Q: The target is an immunity protein from Pseudomonas: MSIVEQIVKNESVEDVLTLFALNKGLPSLDMMFSRYRREVIISGEFLRVYRRLFDEGVLAPGDNIIAAKGPNWKEPKFLSDKRYAV

The starting nanobody, numbered sequentially like the target, is: EVQLVESGGGLVQPGGSLRLSCTTSTSGRTIAAVGWYRQAPGKQRELVASIFLSGLKLYADSMKGRFTISRDNARNTVFLEMNNLTTEDTAVYYCNAQVEIRSFDLEDYWGQGTQVTVSS

Backbone model:
């Protein structure tokens, strides 16, 4: 099981997007959840959380439709806890 | 090899409708999204609509429900139905496919564009 799969399956949608949106565009993020956690797509939670992260300043517009850190960005706890090996 | 073929553009009167088609072919690689973008003279290319692998659809706010994106998976074809067209919709419309080249890494492929002209 890849590290990406483990993170997508085990962590909150907010935390996954807070980290991965910094280097993956929306279609790639949609593909991650479609493959590993499809209920997040079906429920509408994926797009709702994505938009909320921009509205709350966690993410900001970046280059080539990839997000940048917003003024309220904080490292997700799973990353600061080092739950996953590099 | 990734190929995109657009069709359906042309000249239409204000209030009219057009249906754009984009047929994609890949060498078995996953297409994460297919979208329509447009570029009017002197303006930046802008998103019109996109449909994702999941079937999720995204529309630019300015389209105001006049445009509909849909997909026929059997024919690898994505459609943009455009209704109530105005002269402000005059642009070259481009199909874009975002194709997976590595795990969750996408590469953009663009069609040649199809001209839509709304004029009385």
């Amino acid at each position: 099981m890849s590290i990406v799969e483990q993170i997508v399956k085990n962590e909150s949608v907010e935390d996954v997007l807070t980290l991965f949106a910094l280097n993956k565009g929306l279609p790639s993020l949609d593909m991650m959840f479609s493959r590993y956690r499809r209920e997040v797509i079906i429920s509408g939670e994926f797009l709702r959380v994505y938009r909320r992260l921009f509205d709350e300043g966690v993410l900001a517009p970046g280059d080539n439709i990839i997000a940048a850190k917003g003024p309220n960005w904080k490292e997700p706890k799973f990353l600061s806890d080092k739950r996953y090996a590099v | 090899e990734v190929q995109l073929v657009e069709s359906g553009g042309g000249l239409v009167q204000p209030g009219g409708s057009l249906r754009l088609s984009c047929t994609t072919s890949t060498s078995g690689r996953t297409i994460a999204a297919v979208g329509w973008y447009r570029q009017a003279p002197g303006k930046q290319r802008e998103l019109v609509a996109s449909i994702f692998l999941s079937g999720l659809k995204l529309y630019a706010d300015s389209m105001k429900g006049r445009f509909t994106i849909s997909r026929d998976n059997a024919r690898n074809t994505v459609f943009l139905e455009m209704n109530n067209l105005t002269t402000e919709d005059t642009a070259v419309y481009y199909c874009n496919a975002q194709v997976e080249i590595r795990s969750f890494d996408l590469e953009d492929y663009w069609g040649q564009g199809t001209q839509v002209t709304v004029s009385s």

A: Every structure and outcome here is a computed prediction, with no laboratory measurement behind it.

Q: The first candidate is L56F, in the binder's CDR2, where leucine rests against target L47. What happens?

A: The predicted effect is neutral, so leucine stays. Phenylalanine meets the same target residue, and its extra bulk apparently adds little.

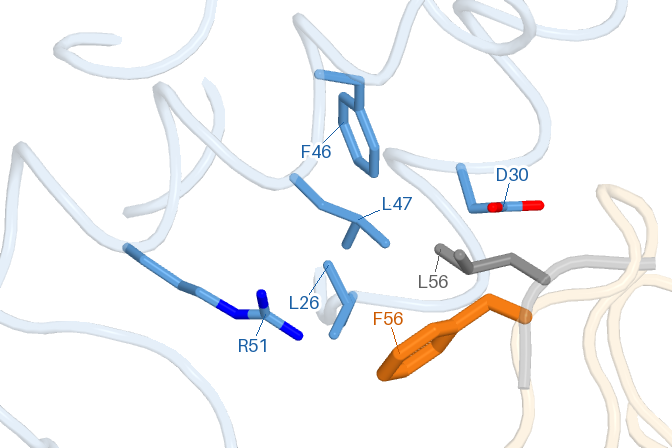
L56F near target F46 and L47, with the old side chain gray, the new one orange and target residues blue. Only one of the repeated predictions is pictured each time, with dashes for its possible hydrogen bonds; some don't hold up in repeat predictions, and the text doesn't count them.

Q: What about T30Y/F104V? Binder T30, in CDR1, grazes target M31 and R35. F104, in CDR3, nestles among target V4, M31, M32, R35 and Y36, its backbone hydrogen-bonded to S28.

A: This candidate is predicted to bind far more weakly, and no reliable pose emerges. Valine probably cannot fill the ring's space, though the tyrosine may share the blame.

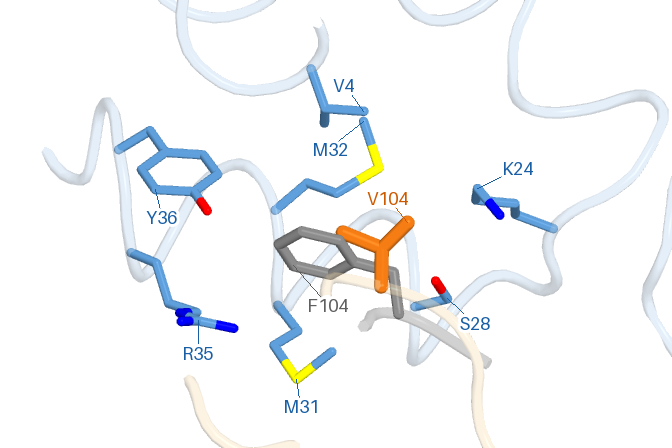
F104V with target V4, M31, M32, R35 and Y36.

Q: Binder D105, in CDR3, forms a salt bridge with target K24. How does D105G fare?

A: The predicted effect is strongly negative. The binder shifts to another pose, with glycine making no lasting contact. Aspartate's charge pairing may help position the loop.

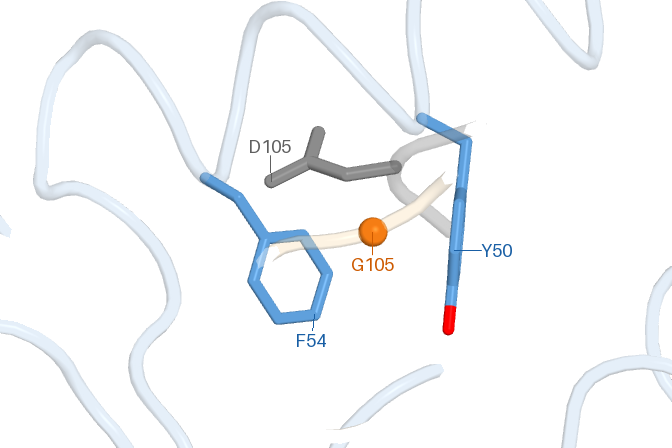
D105G near target Y50 and F54, with the old binder laid onto the new pose.

Q: And Q98W, where the CDR3 glutamine only brushes target P27 and I65?

A: It is predicted to bind more tightly and becomes the working design. Tryptophan lies firmly against both residues, its broad ring probably covering nonpolar surface that glutamine hardly reached.

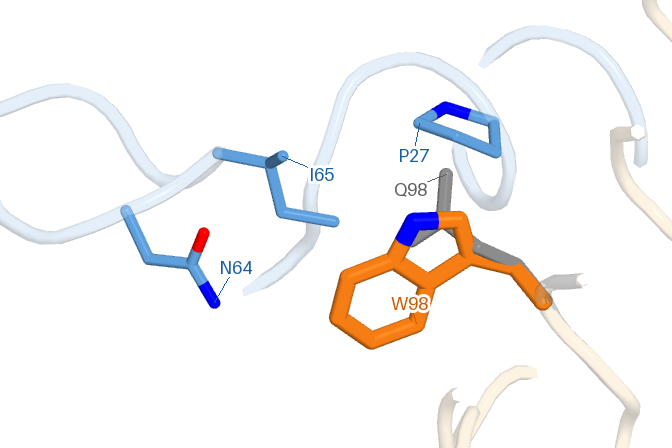
Q98W beside target P27, N64 and I65.

Q: D105E keeps the charge of the aspartate that pairs with target K24. What follows?

A: Much weaker binding is predicted, so aspartate remains. The pose changes and glutamate finds no stable partner. Together with the glycine result, this suggests that side-chain length and geometry matter as well as charge.

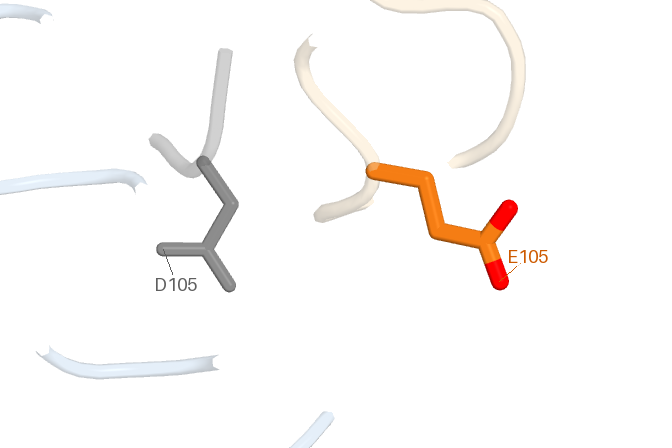
D105E, with the old binder laid onto the new pose and no target residue close enough to draw.

Q: Next is L53H/W98Y/F104M. Binder L53, in CDR2, touches target M31, W98 covers target P27 and I65, and F104 fills the hollow around target M32.

A: The predicted effect is sharply negative. Histidine hydrogen-bonds to target S34, and tyrosine keeps tryptophan's partners. Methionine, however, loses target V4, Y36 and the backbone bond to S28, and the salt bridge to target K24 disappears. A loosened CDR3 is plausible, although no replacement is isolated.

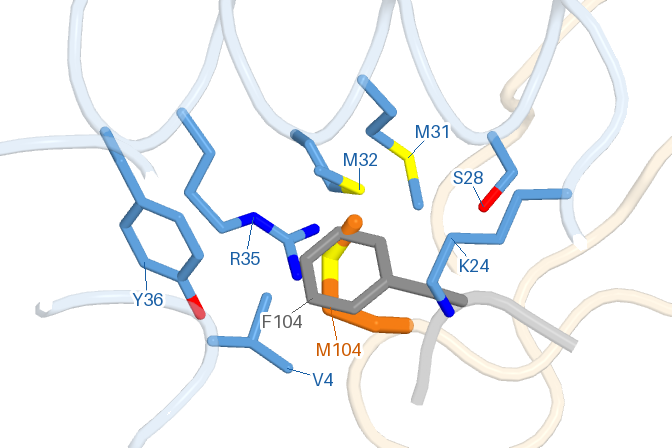
F104M among target V4, S28, M31, M32, R35 and Y36.

Q: How about L56I/E100I/F104L? Binder L56 meets target L47, E100 in CDR3 touches target M31 and forms a salt bridge with R35, and F104 occupies its hollow.

A: Binding is predicted to be far weaker, with no trustworthy pose. Removing both a charge pair and an aromatic ring could explain it, but their shares cannot be separated.

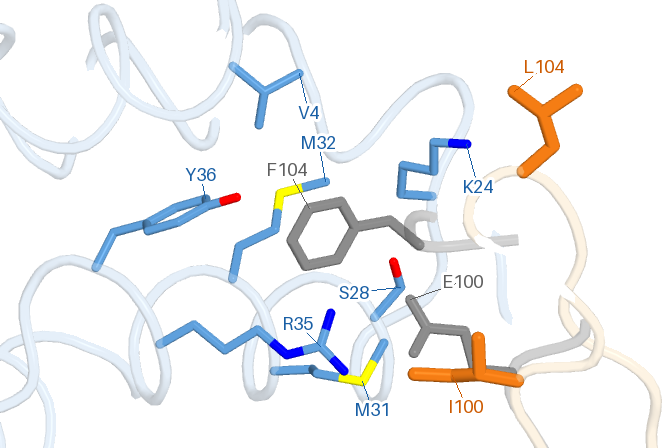
F104L and E100I near target M31, M32 and R35, with the variant laid onto the earlier pose.

Q: Binder S54, in CDR2, hydrogen-bonds to target D30 through backbone and side chain, and touches target I41. What does S54N do?

A: Its predicted effect is heavily negative, and no dependable pose remains. Asparagine can also donate hydrogen bonds, but is probably too large for a spot that suits serine's short hydroxyl.

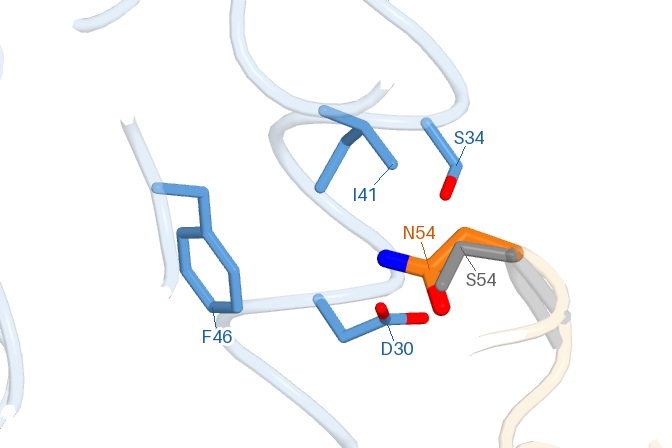
S54N near target D30, S34 and I41, with the variant laid onto the earlier pose.

Q: F52L/L56I changes CDR2 where F52 leans on target L26 and D30, and L56 on target L47. What is the result?

A: Tighter binding is predicted, and both replacements enter the working design. Leucine reaches target P27 as well as L26 and D30, isoleucine adds target F46, and the backbone of binder L53 gains a hydrogen bond to target D30. These branched side chains may let the loop settle closer, though neither earns the credit alone.

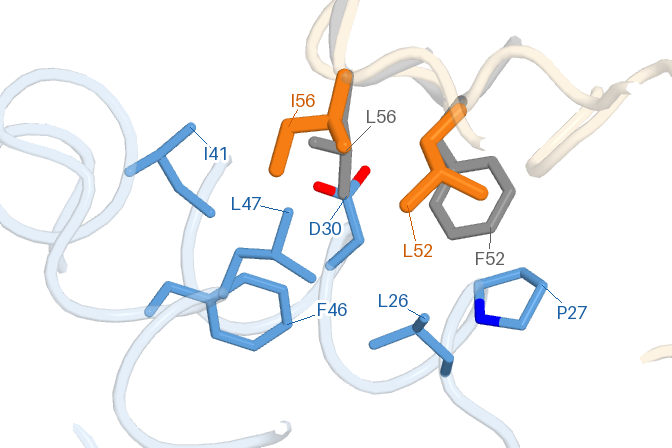
F52L and L56I against target L26, P27, D30, F46 and L47.

Q: And A32Y/L52F? Binder A32, in CDR1, sits against target P27 and M31, and L52 against target L26, P27 and D30.

A: The candidate is predicted to bind much more weakly and has no credible pose. Earlier designs accommodated phenylalanine at 52, so crowding by tyrosine is the likelier cause.

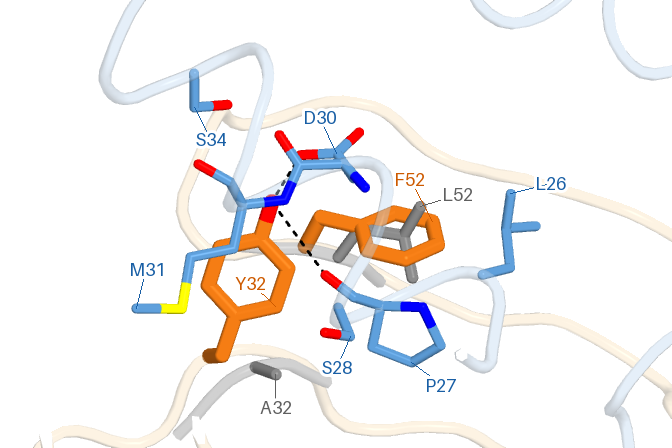
A32Y and L52F near target L26, P27, D30 and M31.

Q: Binder D108, in CDR3, has no persistent target contact. Does D108G matter?

A: Predicted binding is essentially unchanged, and aspartate is kept. Glycine makes no steady contact either, consistent with a position outside the interface.

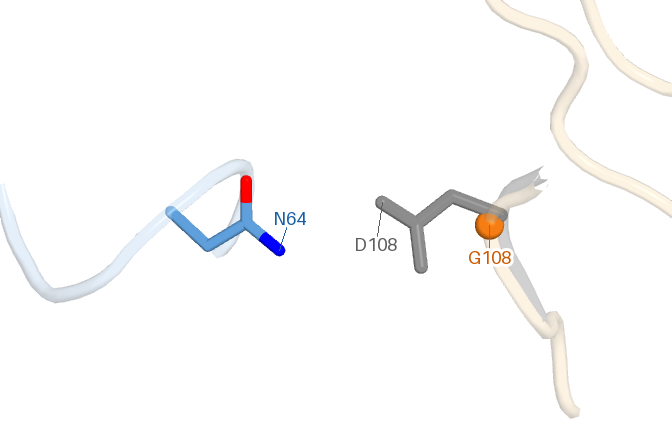
D108G near target N64.

Q: Consider L58I/E100K/L106Q. Binder L58, in CDR2, skims target L26 and R51, E100 touches target M31 and pairs with R35, and L106, in CDR3, lies on target P27 and S28.

A: The predicted effect is negative, so none is adopted. Isoleucine contacts target L26 and L47, and glutamine adds hydrogen bonding to target S28. Lysine retains target M31 but loses the salt bridge, while binder F104 loses target V4. Placing a positive charge beside arginine may outweigh the gains.

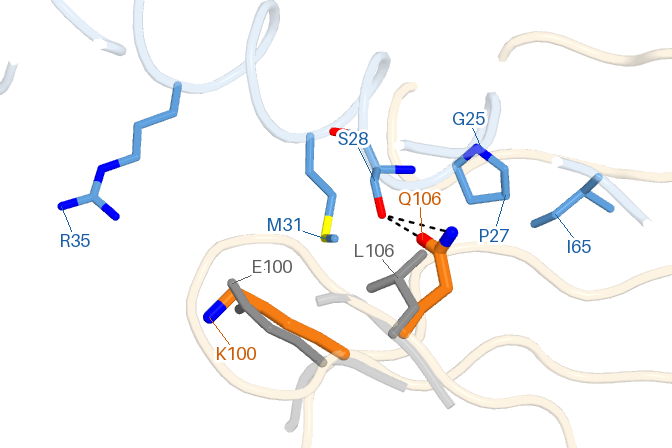
L106Q and E100K near target P27, S28, M31 and R35.

Q: T30P/A32G/A33S alters CDR1. Binder T30 grazes target M31, A32 touches target P27 and M31, and A33 touches P27. How does it compare?

A: The predicted effect is positive, making this the working design. Proline and glycine make only glancing contact, and serine keeps target P27. The gains lie in CDR3: W98 contacts target P27, L106 reaches target M31, and F104's backbone hydrogen-bonds to target K24. The reshaped CDR1 may let its neighbor seat better, but the individual contributions are unknown.

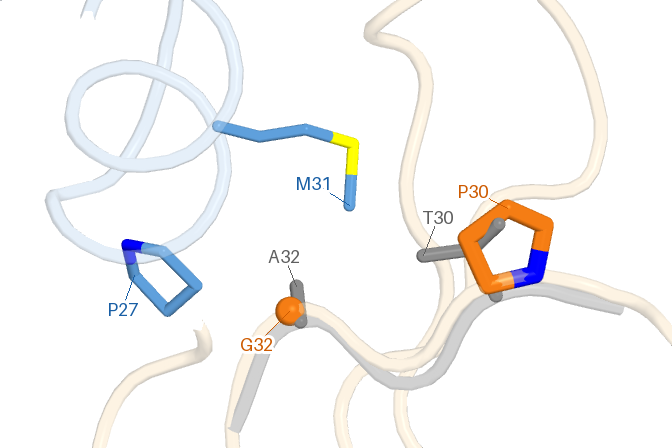
A32G and T30P beside target P27 and M31.

Q: Binder S33 now rests on target P27. What about S33R?

A: Far weaker binding is predicted, without a convincing pose. Alanine and serine both fit here, so long, charged arginine probably lacks room.

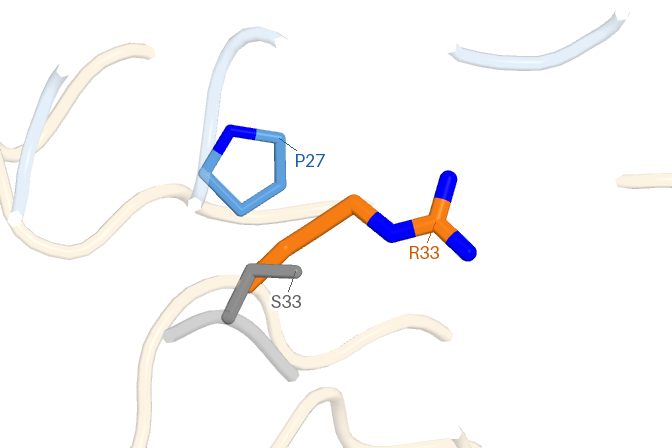
S33R beside target P27.

Q: And R29L, at a CDR1 arginine with no lasting hold on the target?

A: The predicted effect is strongly negative, so arginine stays. Leucine makes no steady contact either, and the contacts do not explain the loss.

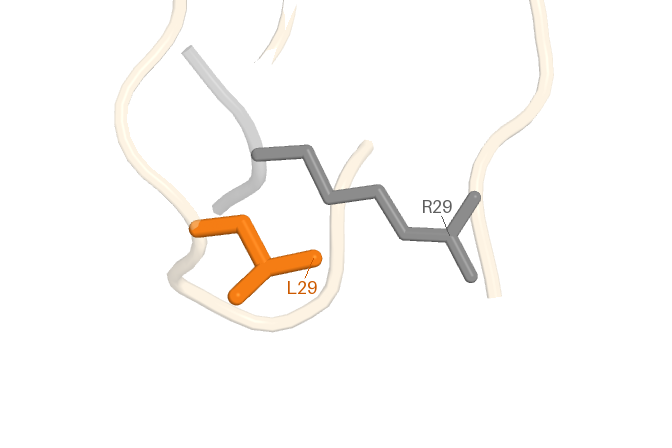
R29L, with no target residue close enough to draw.

Q: How does L52M do, given that leucine touches target L26, P27 and D30?

A: It is predicted to bind more weakly and is set aside. Methionine keeps the same partners, so the difference may lie in its more flexible, unbranched shape.

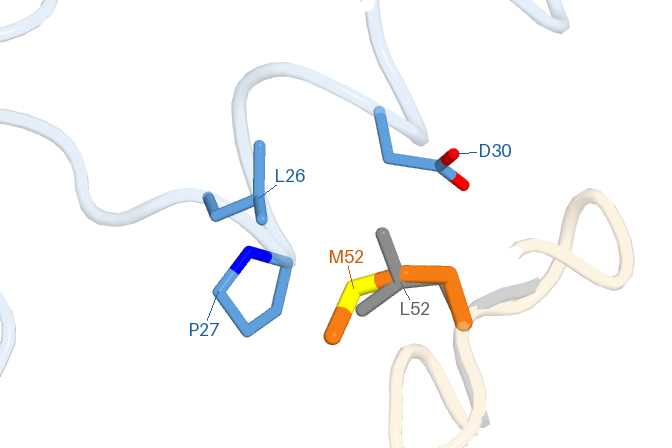
L52M against target L26, P27 and D30.

Q: Next is G32F/F104Y. Binder G32 lightly touches target P27 and M31, while F104 fills its hollow, with backbone bonds to target K24 and S28.

A: A large negative effect is predicted, and no reliable pose is found. A ring at 32 may crowd the interface, or tyrosine's hydroxyl may suit the largely nonpolar hollow poorly.

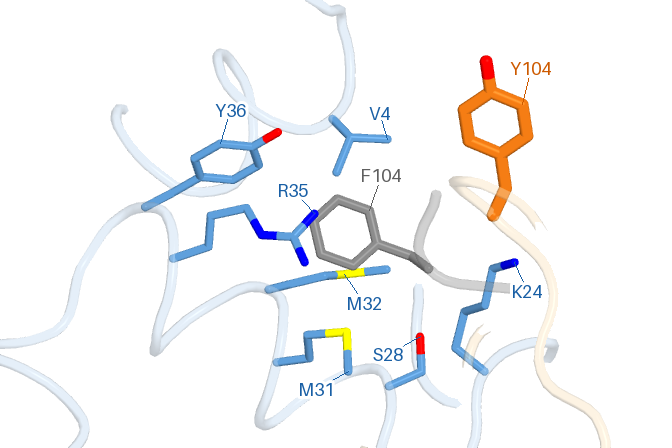
G32F's companion replacement, F104Y, near target V4, M31, M32 and Y36, with the variant laid onto the earlier pose.

Q: What of L52F/S54V? Binder L52 contacts target L26, P27 and D30, and S54 hydrogen-bonds to D30 beside target I41.

A: This pair is predicted to bind far more weakly, with the pose left uncertain. Valine has no hydroxyl for target D30 and, like asparagine, is larger than serine. That seems the likelier problem, though phenylalanine may contribute.

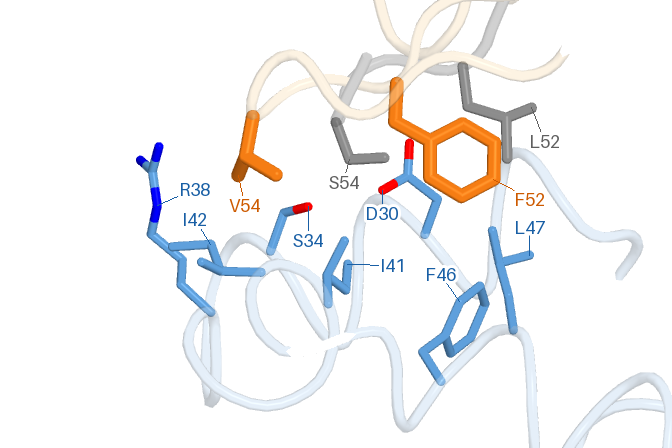
S54V and L52F near target D30, I41, F46 and L47.

Q: Binder L53 touches target M31, and its backbone bonds to target D30. What does L53F change?

A: The predicted effect is negligible, so leucine is retained. Phenylalanine preserves both interactions and adds target S34, suggesting there is room for a ring but little reward.

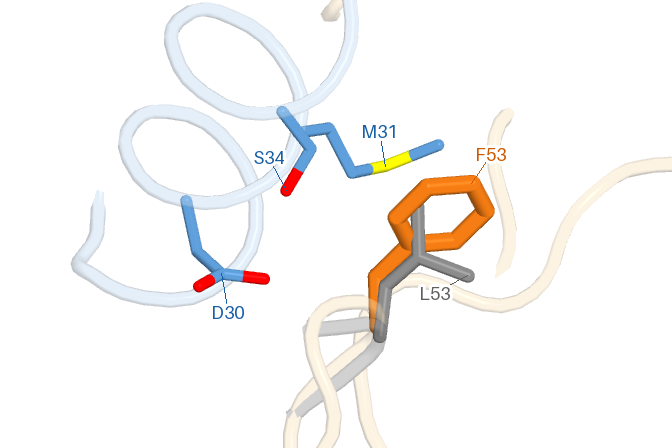
L53F near target D30, M31 and S34.

Q: Which design comes out best overall?

A: The one carrying T30P/A32G/A33S/F52L/L56I/Q98W, which has a confidently modelled interface and is predicted to bind far more tightly than the start: EVQLVESGGGLVQPGGSLRLSCTTSTSGRPIGSVGWYRQAPGKQRELVASILLSGIKLYADSMKGRFTISRDNARNTVFLEMNNLTTEDTAVYYCNAWVEIRSFDLEDYWGQGTQVTVSS

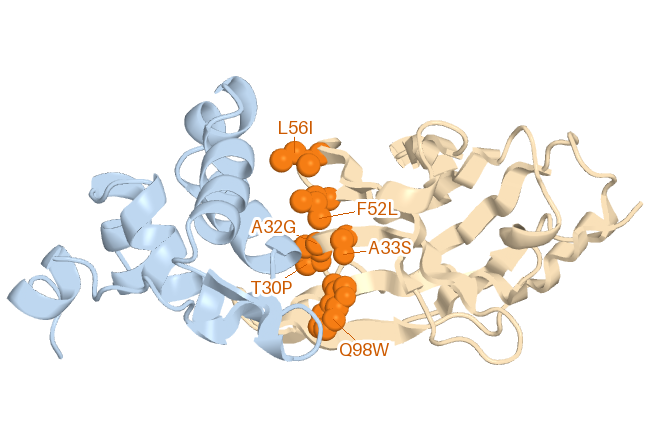
The final complex, with the target pale blue, the binder pale orange and side chains that differ from the start as orange spheres.

Q: What does this target want from a binder?

A: The predictions favor nonpolar cover over the target helix bearing P27 and M31, supported by precisely placed polar groups. In the binder's CDR3, that means tryptophan at 98 over target P27 and I65, leucine at 106 beside target M31, and glutamate at 100 opposite target R35. Phenylalanine at 104 fills the hollow around target M32; every candidate replacing it fares much worse, though each carries other changes.

In CDR2, they favor serine at 54 for target D30, leucine at 52 paired with isoleucine at 56 along target L26, F46 and L47, and leucine or phenylalanine at 53. In CDR1, they favor small residues at 32 and 33, alongside proline at 30.

They argue against bulk at binder positions 32, 33 and 54, and probably against a positive charge facing target R35. They also favor leaving binder D105 and R29 alone: neither is among the final design's main contacts, yet each replacement tried there brings a large predicted loss.